# Nanobody design against an ASCH domain-containing protein

A tryptophan in a loop, with a histidine a few residues before it, is the most distinctive residue of this site on an ASCH domain-containing protein from Actinomycetota. The site also takes in a helix bearing another tryptophan and a strand where hydrophobic and basic side chains lie side by side.

Target sequence: MLELGLPGSHRARLNALVMAQQKTATAGLWDEYLEEGELVEEVGEHLYLVNDLGEPIGEIEVTRVDIRKFKDVDLEFALAEGESFEDIEHWRKEHRAFWSANAEPEMQSAGHEGWRITNESLVVCVWFRLVKRNS

Starting nanobody: EVQLVESGGGLVQPGGSLRLSCTASGMIFDDYNMGWYRQAPGNQRELAATITDEGYTFYADSVKGRFTISRDKNTVYLQMNSLKPEDTAVYYCHLLRFYNGVPSKNYWGQGTQVTVSS

In silico complex, binder last:
Amino acid sequence: MLELGLPGSHRARLNALVMAQQKTATAGLWDEYLEEGELVEEVGEHLYLVNDLGEPIGEIEVTRVDIRKFKDVDLEFALAEGESFEDIEHWRKEHRAFWSANAEPEMQSAGHEGWRITNESLVVCVWFRLVKRNS
Amino acid sequence: EVQLVESGGGLVQPGGSLRLSCTASGMIFDDYNMGWYRQAPGNQRELAATITDEGYTFYADSVKGRFTISRDKNTVYLQMNSLKPEDTAVYYCHLLRFYNGVPSKNYWGQGTQVTVSS
Repeated sequence: MLELGLPGSHRARLNALVMAQQKTATAGLWDEYLEEGELVEEVGEHLYLVNDLGEPIGEIEVTRVDIRKFKDVDLEFALAEGESFEDIEHWRKEHRAFWSANAEPEMQSAGHEGWRITNESLVVCVWFRLVKRNS
Repeated sequence: EVQLVESGGGLVQPGGSLRLSCTASGMIFDDYNMGWYRQAPGNQRELAATITDEGYTFYADSVKGRFTISRDKNTVYLQMNSLKPEDTAVYYCHLLRFYNGVPSKNYWGQGTQVTVSS
């Protein structure tokens, strides 16, 4: 399953971008994959795009996966995210803010005292294409 | 390209210990993470332990305090103490190559069986 963003309006907006084929990539933190015990996506893997009820609304196929340092995420990926990032600095500002607010508290409460998003943090960059819409 | 060679599995009694090792060969790159995943019969593959380049260690809750991961260059070790029957699984060495101008890739070892039985 693929759960985008935060539950609620954020997820609904990101899901709509995928369904419109405007969003063809998503970013995650490698350290969160590890904390959750989840494997990084593989090229050719099919995932269900889900709403807040866990119901599939479509199916995507993973087309590319890169693990990059935060400072090395590039404009090609930022544009593929489909959220109208103007340049790579806009992407970095928004993602630093997002992960500082959401990932830092979660990682620290899970026992990783002092964990912070930094320029050296590993970002899982997943590209995909929509292959099926459900209803 | 990259090959992972695992060793150290086997049969032990509950409360016993094993030490797994895995060496990556064929590397012509770069930055990568190494770790161990396990799969018991009828279950999905799950993280056991991993260690990042920056020294962060991550453990499944079920093994915290009993397993210790360590790394020396291209070799990763898993010291497994106080083993329980529920630790019985095939343990897979895992290497994740970071992007370096080509897409990142997961590499898996062949798996080594760990059996904890009286």

Residues are numbered sequentially along each chain, without an antibody numbering scheme. All structures and outcomes here are computed rather than measured, and each change in binding reflects how a structure prediction rates that variant's interface.

In the starting model, the binder's CDR2 lays Tyr56 against the target's loop tryptophan, Trp115, and Phe58 against target Asp31, Leu34, Glu35, Met107 and His112. CDR3 runs along the target strand around Ile67, with binder Leu96 also reaching the helix tryptophan, Trp30. Framework residues rest on target Leu34 and Leu39. Each round alters the parent sequence, meaning the best design so far, and is compared with it.

Round 1. Asn100Pro and Val102Gly go into CDR3 together, and the modelled interface improves. Neither old residue has a steady target contact, whereas Pro100 grazes target Asp72 and Gly102 brushes Ile67, Arg68 and Asp72. The pose shifts: binder Thr50 meets target Trp30, binder Phe98 meets target Lys69, and the backbone of binder Gly101 hydrogen-bonds to target Arg68. Among the losses is the backbone hydrogen bond between binder Tyr99 and target Ile67. Proline restricts a backbone and glycine permits unusual turns, so the pair may reshape the loop to suit the strand, though neither can be credited alone. Both are carried forward.

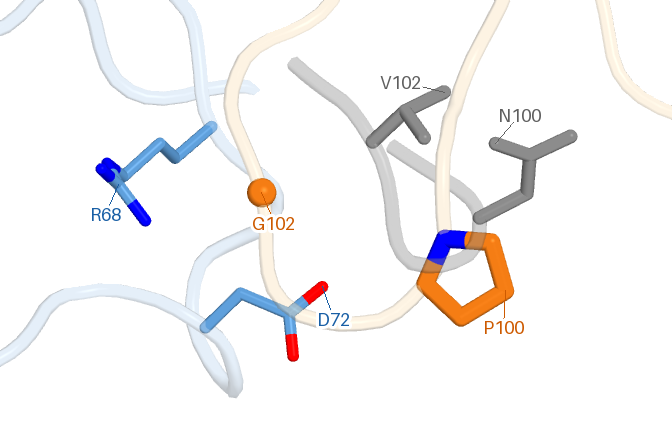
Asn100Pro and Val102Gly near target Arg68 and Asp72, with the old binder laid onto the new pose; old side chains are gray, new ones orange and target residues blue. In every panel, a dashed line is a polar contact in that particular model; the text follows the consensus of the predictions, so the two can differ.

Round 2. With Phe58His in CDR2 and Ser104Met in CDR3, predicted binding is greatly reduced. In the parent sequence, Phe58 lies against target Asp31, Leu34, Glu35 and His112, while Ser104 hydrogen-bonds to the backbone of target Ile67. The variant cannot be placed on the target with confidence. Histidine is more polar than phenylalanine and methionine lacks serine's hydroxyl, so either change could be responsible. Both are dropped.

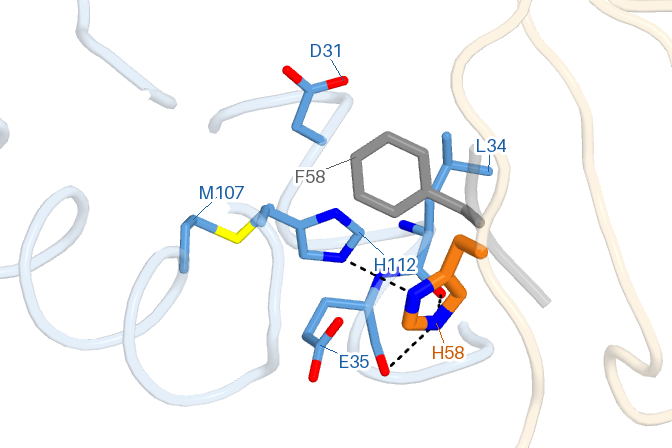
Phe58His beside target Asp31, Leu34, Glu35, Met107 and His112.

Round 3. Asp53Thr, in CDR2, is favored by the calculation. Neither side chain keeps a steady contact with the target, so the contacts do not explain the gain. Shedding a negative charge may help a loop that faces an acidic helix, but that is conjecture. Thr53 joins the parent sequence.

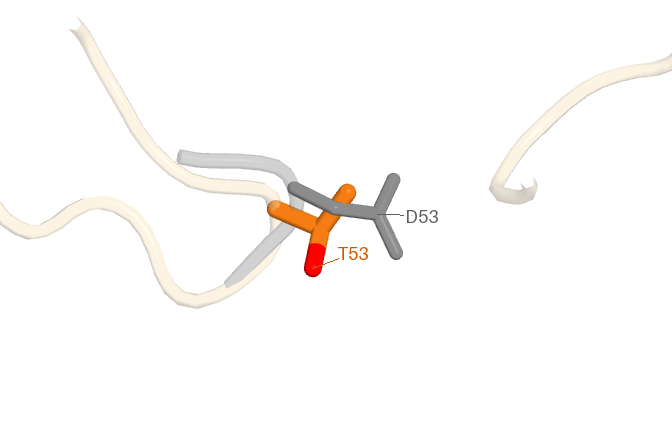
Asp53Thr, with no target residue near enough to be drawn.

Round 4. The CDR2 variant Tyr56Gln is expected to be a much weaker binder. Tyrosine rests against target His112 and Trp115 and hydrogen-bonds to the backbone of Gly114 and Trp115. Glutamine only skims target Asp31, His112 and Trp115, probably because its amide supplies neither the ring's broad face nor the hydroxyl's reach. A new salt bridge from binder Lys64 to target Glu35 and contact between binder Tyr37 and target Leu39 do not compensate. Tyr56 stays.

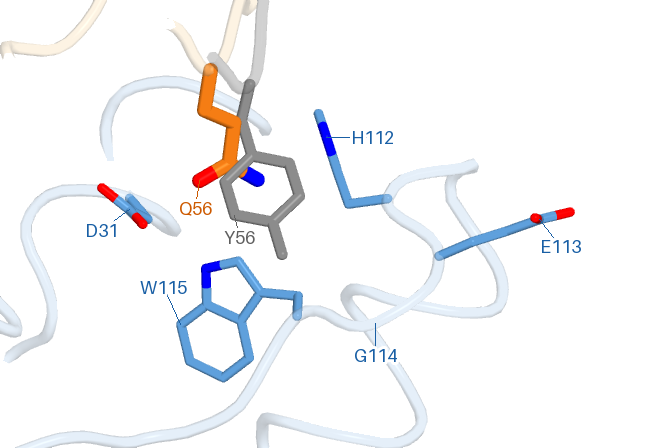
Tyr56Gln with target Asp31 and the loop from His112 to Trp115.

Round 5. Gly102Asn, in CDR3, leaves predicted binding essentially unchanged. Both residues make only glancing contact with target Arg68, and neighboring binder Gly101 loses a backbone hydrogen bond to target Asp72 at no evident cost. Asparagine can adopt some of the backbone angles that glycine favors, which may be why it is tolerated. The parent sequence keeps glycine.

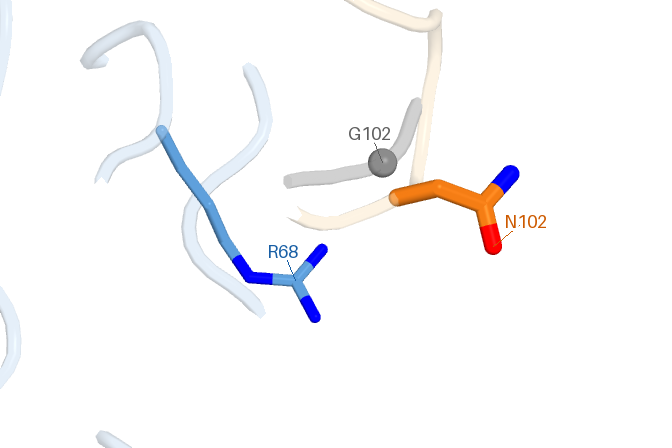
Gly102Asn next to target Arg68.

Round 6. Phe58Val is made in CDR2, and the modelled interface deteriorates sharply. The phenyl ring spans target Asp31, Leu34, Glu35 and His112, whereas with valine the prediction finds no reliable arrangement of the complex. As a single change, this isolates position 58 and suggests that a hydrophobic side chain is insufficient if it is too short to bridge helix and loop. Phe58 is retained.

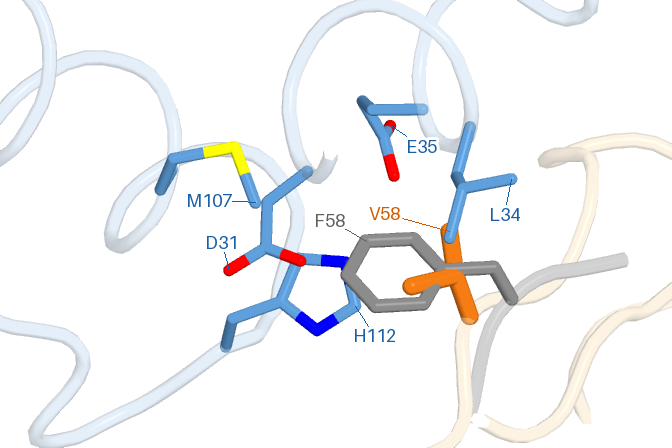
Phe58Val among target Asp31, Leu34, Glu35, Met107 and His112.

Round 7. Pro103Glu, in CDR3, gives what is expected to be a stronger binder. Proline sits against target Asp66, while glutamate makes light contact with Arg68. Binder Tyr37 gains contact with target Leu39, but backbone hydrogen bonds from binder Gly101 to target Asp72 and from binder Ser104 to target Ile67 are lost. An acid near arginine, or a less constrained loop, could be helpful, although these mixed contacts do not settle the cause. Glu103 is carried forward.

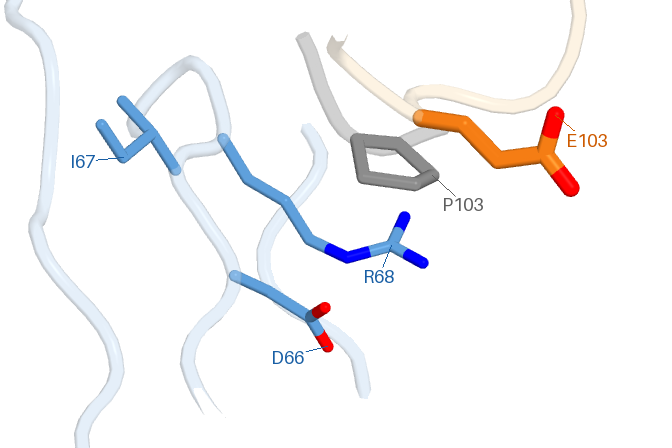
Pro103Glu alongside target Asp66, Ile67 and Arg68.

Round 8. After Glu103Asp at the same CDR3 position, predicted binding is about the same. The shorter acid turns the light contact with target Arg68 into a salt bridge, and target Trp30 gains contact with binder Asn33 while losing it with binder His94. Surface salt bridges often yield little because both partners must give up water, which may apply here. Glu103 remains.

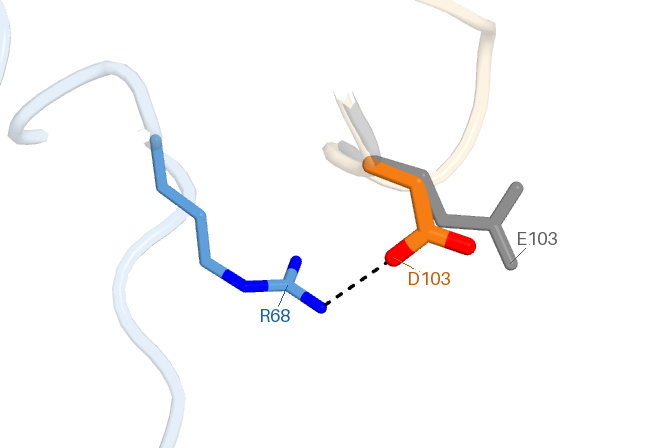
Glu103Asp and target Arg68.

Round 9. The calculation is largely indifferent to Phe98Leu in CDR3. Phenylalanine covers target Ile67, Lys69 and Leu122, and leucine keeps only Leu122. The hydrophobic contact with Leu122 may be the useful part, with the ring's wider coverage adding little. The parent sequence is left as it is.

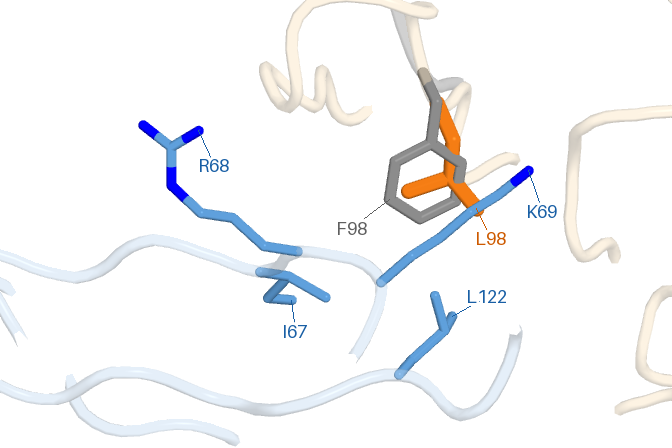
Phe98Leu facing target Ile67, Arg68, Lys69 and Leu122.

Round 10. Asp31Asn in the binder's CDR1, paired with Tyr56Arg in CDR2, is strongly disfavored by the calculation. Binder position 31 trades a like-charge approach to target Glu120 for a hydrogen bond to Lys69, while binder Phe98 loses its contact with that lysine. Arg56 lies against target His112 and Trp115 but lacks tyrosine's hydrogen bond to the Gly114 backbone. Given round 4, losing the tyrosine is the likelier cause, although the pairing leaves this open. Neither change is kept.

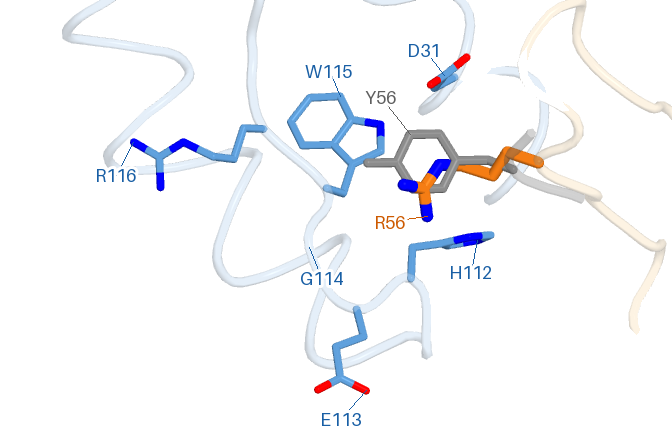
Tyr56Arg with target Asp31 and the stretch from His112 to Arg116.

Round 11. Tyr56Val, in CDR2, reduces predicted binding. Contact with target Trp115 and the hydrogen bond to the Gly114 backbone both disappear, leaving valine just within reach of His112. A short, branched side chain with no polar group seems unable to do either of tyrosine's jobs. The change is discarded.

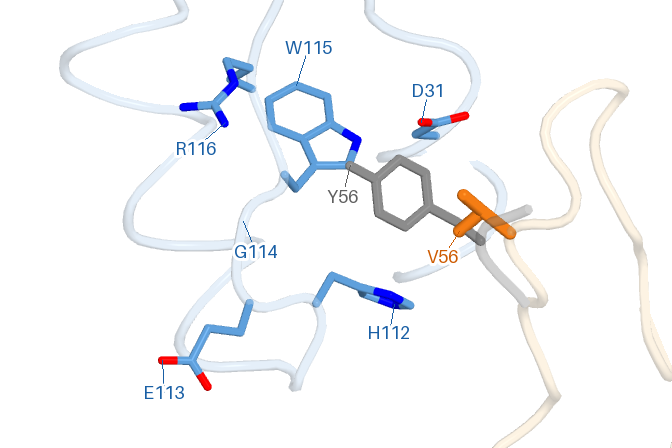
Tyr56Val near target Asp31, His112, Gly114 and Trp115.

Round 12. With Thr52Ile in CDR2, the modelled interface deteriorates. Threonine lightly touches target Asp31 and Leu34, whereas isoleucine settles against Trp30. Binder Lys64 gains a salt bridge to target Glu35, but binder Phe58 loses target Met107. The bulkier residue may disturb how CDR2 sits on the helix, though the contacts give no clear explanation. Thr52 stays.

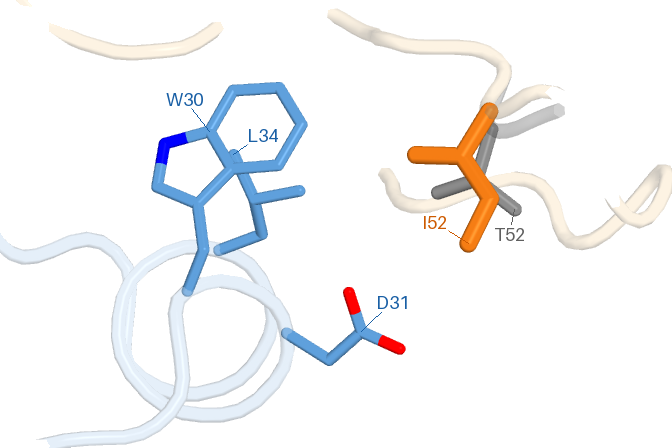
Thr52Ile beside target Trp30, Asp31 and Leu34.

Round 13. Tyr56Asn, in CDR2, is expected to make a weaker binder. Asparagine only grazes target Asp31 and Trp115, giving up tyrosine's close fit against Trp115 and its hydrogen bond to the Gly114 backbone. As with glutamine, a polar group seems of little use if it cannot be held where the target backbone is. The parent sequence keeps tyrosine.

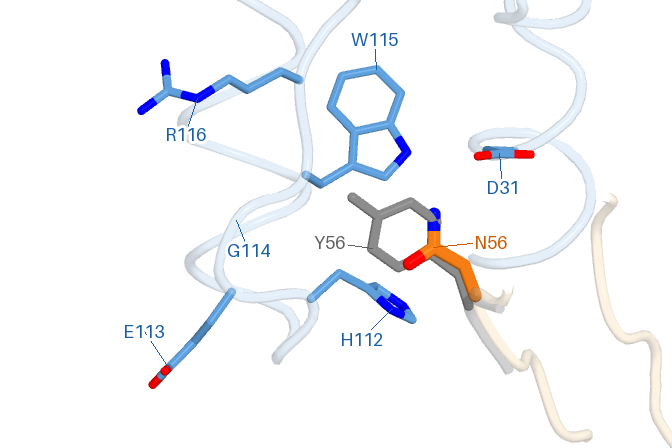
Tyr56Asn with target Asp31 and residues His112 through Arg116.

Round 14. Asn33Lys in CDR1 and Leu96Arg in CDR3 are combined, and predicted binding is severely reduced. In the parent sequence, Asn33 lies at the fringe of target Trp30 and Leu122, and Leu96 nestles against Trp30 and Ile67. No dependable pose emerges for the variant. Long, charged side chains probably suit this hydrophobic patch poorly, but their separate effects are unknown. Both are dropped.

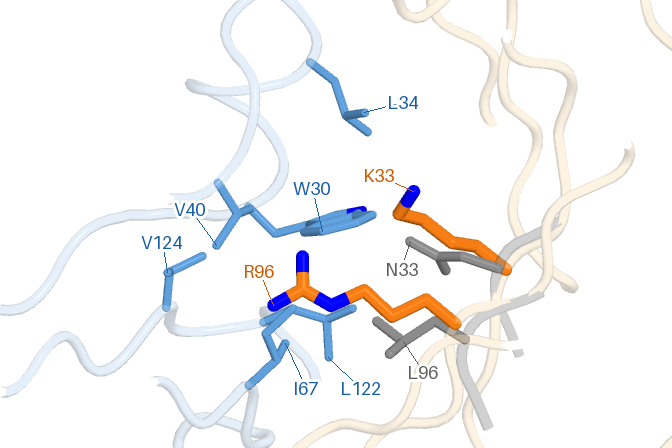
Asn33Lys and Leu96Arg, with the variant laid onto the earlier design's pose, near target Trp30, Leu34, Val40, Ile67, Leu122 and Val124.

Round 15. Glu54Ser and Phe58Gly, both in CDR2, are heavily disfavored by the calculation. Serine removes an acid that sits close to target Asp31, while glycine removes the ring that meets target Asp31, Leu34, Glu35, Met107 and His112. The binder's placement becomes uncertain, as in rounds 2 and 6. That pattern points to the missing ring, and any effect of Ser54 is hidden. Neither change goes forward.

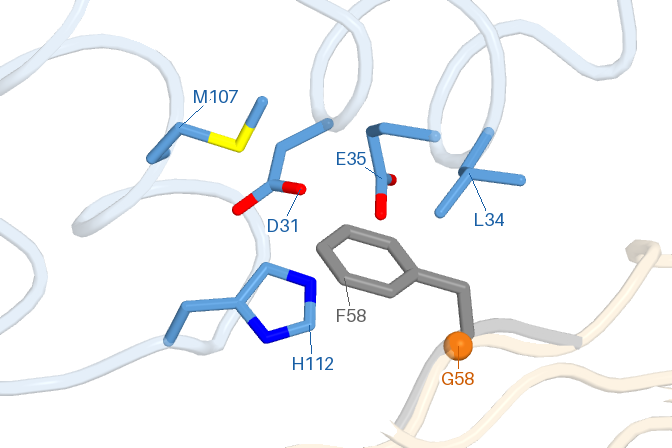
Phe58Gly, with the variant laid onto the earlier design's pose, among target Asp31, Leu34, Glu35, Met107 and His112.

Round 16. Phe29Thr in CDR1 and Arg97Leu in CDR3 are combined, and predicted binding is improved. Neither position touches the target steadily before or after, and binder Phe58 loses contact with target Met107, so the contacts do not account for the result. An indirect effect on loop shape is possible from either change. Both enter the parent sequence.

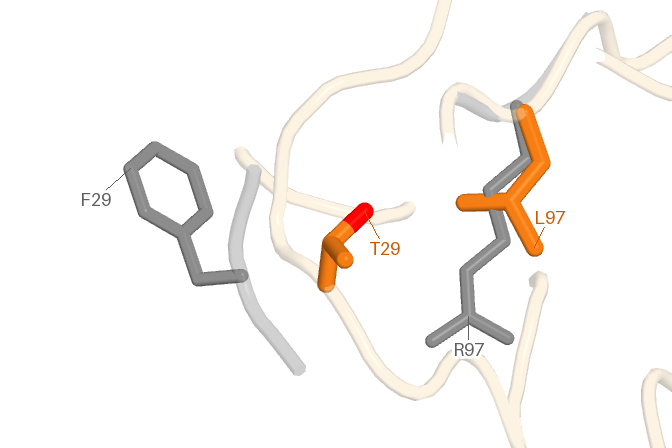
Phe29Thr and Arg97Leu, with the old binder laid onto the new pose and no target residue close enough to draw.

Round 17. Tyr56Glu is made in CDR2, and the modelled interface deteriorates. Tyrosine lies against target His112 and Trp115 and hydrogen-bonds to the Trp115 backbone. Glutamate contacts His112 and hydrogen-bonds to it, but lets go of Trp115. Binder Glu54 also ceases to sit near the like charge of target Asp31, yet these gains apparently cannot replace the hold on the tryptophan. Tyr56 is retained.

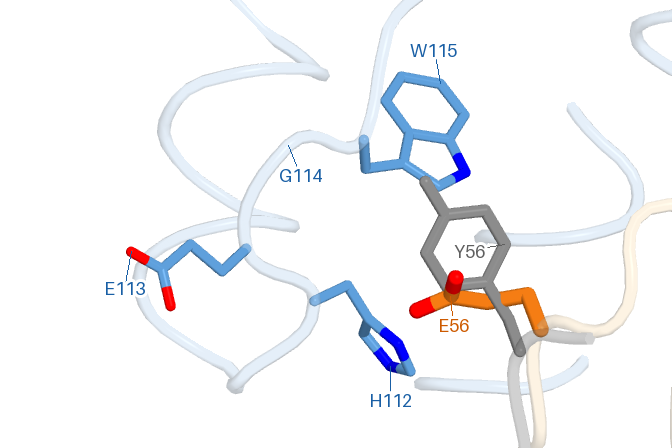
Tyr56Glu at the target loop of His112, Glu113, Gly114 and Trp115.

Round 18. The variant with Tyr56Met in CDR2 and Gly102Arg in CDR3 is expected to be a far weaker binder. Methionine preserves contact with target His112 and Trp115 but not the hydrogen bond to the backbone. Arg102 only brushes target Arg68, where glycine also skims Ile67 and Asp72. Binder Glu103 comes up against the like charge of target Asp66, while the similar approach of binder Glu54 to target Asp31 disappears. The missing hydroxyl and a disturbed CDR3 turn could both contribute. Neither change is kept.

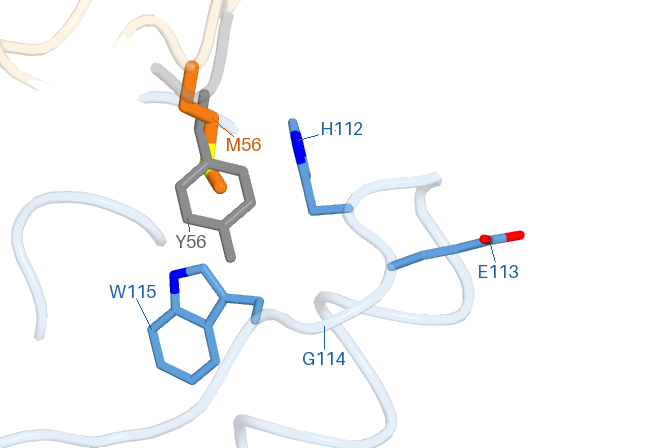
Tyr56Met beside target His112, Glu113, Gly114 and Trp115.

The best design overall is the one from round 16, which carries Phe29Thr, Asp53Thr, Arg97Leu, Asn100Pro, Val102Gly and Pro103Glu. It is expected to be a much stronger binder than the starting nanobody, and its interface is predicted with confidence.

Final sequence: EVQLVESGGGLVQPGGSLRLSCTASGMITDDYNMGWYRQAPGNQRELAATITTEGYTFYADSVKGRFTISRDKNTVYLQMNSLKPEDTAVYYCHLLLFYPGGESKNYWGQGTQVTVSS

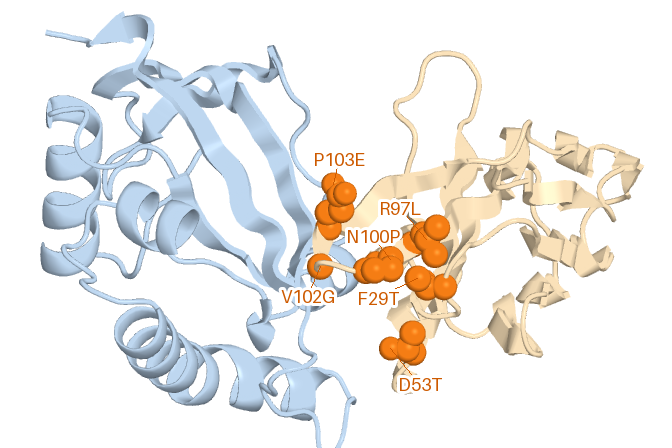
The whole final complex, with the target in pale blue, the binder in pale orange and the side chains that differ from the start as orange spheres.

Against this target, the predictions favor an interface carried by aromatic residues in CDR2. Binder position 58 calls for phenylalanine, reaching from the target helix at Asp31, Leu34 and Glu35 to His112. Position 56 calls for tyrosine, which both lies against target Trp115 and hydrogen-bonds to that loop's backbone, a combination no tested replacement reproduces. Nearby, threonine is preferred to isoleucine at binder position 52 and to aspartate at 53.

In CDR3, the favored designs keep hydrophobic side chains over target Trp30, Ile67 and Leu122, with leucine at binder position 96 and either phenylalanine or leucine at 98. They also retain Ser104, which hydrogen-bonds to the target's Ile67 backbone, although Leu96 and Ser104 are tested only in paired changes. The predicted gains come at or beyond the edge of the interface: binder Pro100 with Gly102, an acid at 103 near target Arg68, and binder Thr29 with Leu97. The predictions argue against replacing either CDR2 ring, against putting positive charges at binder positions 33 and 96 together, and against assuming that an added salt bridge or hydrogen bond makes a better design.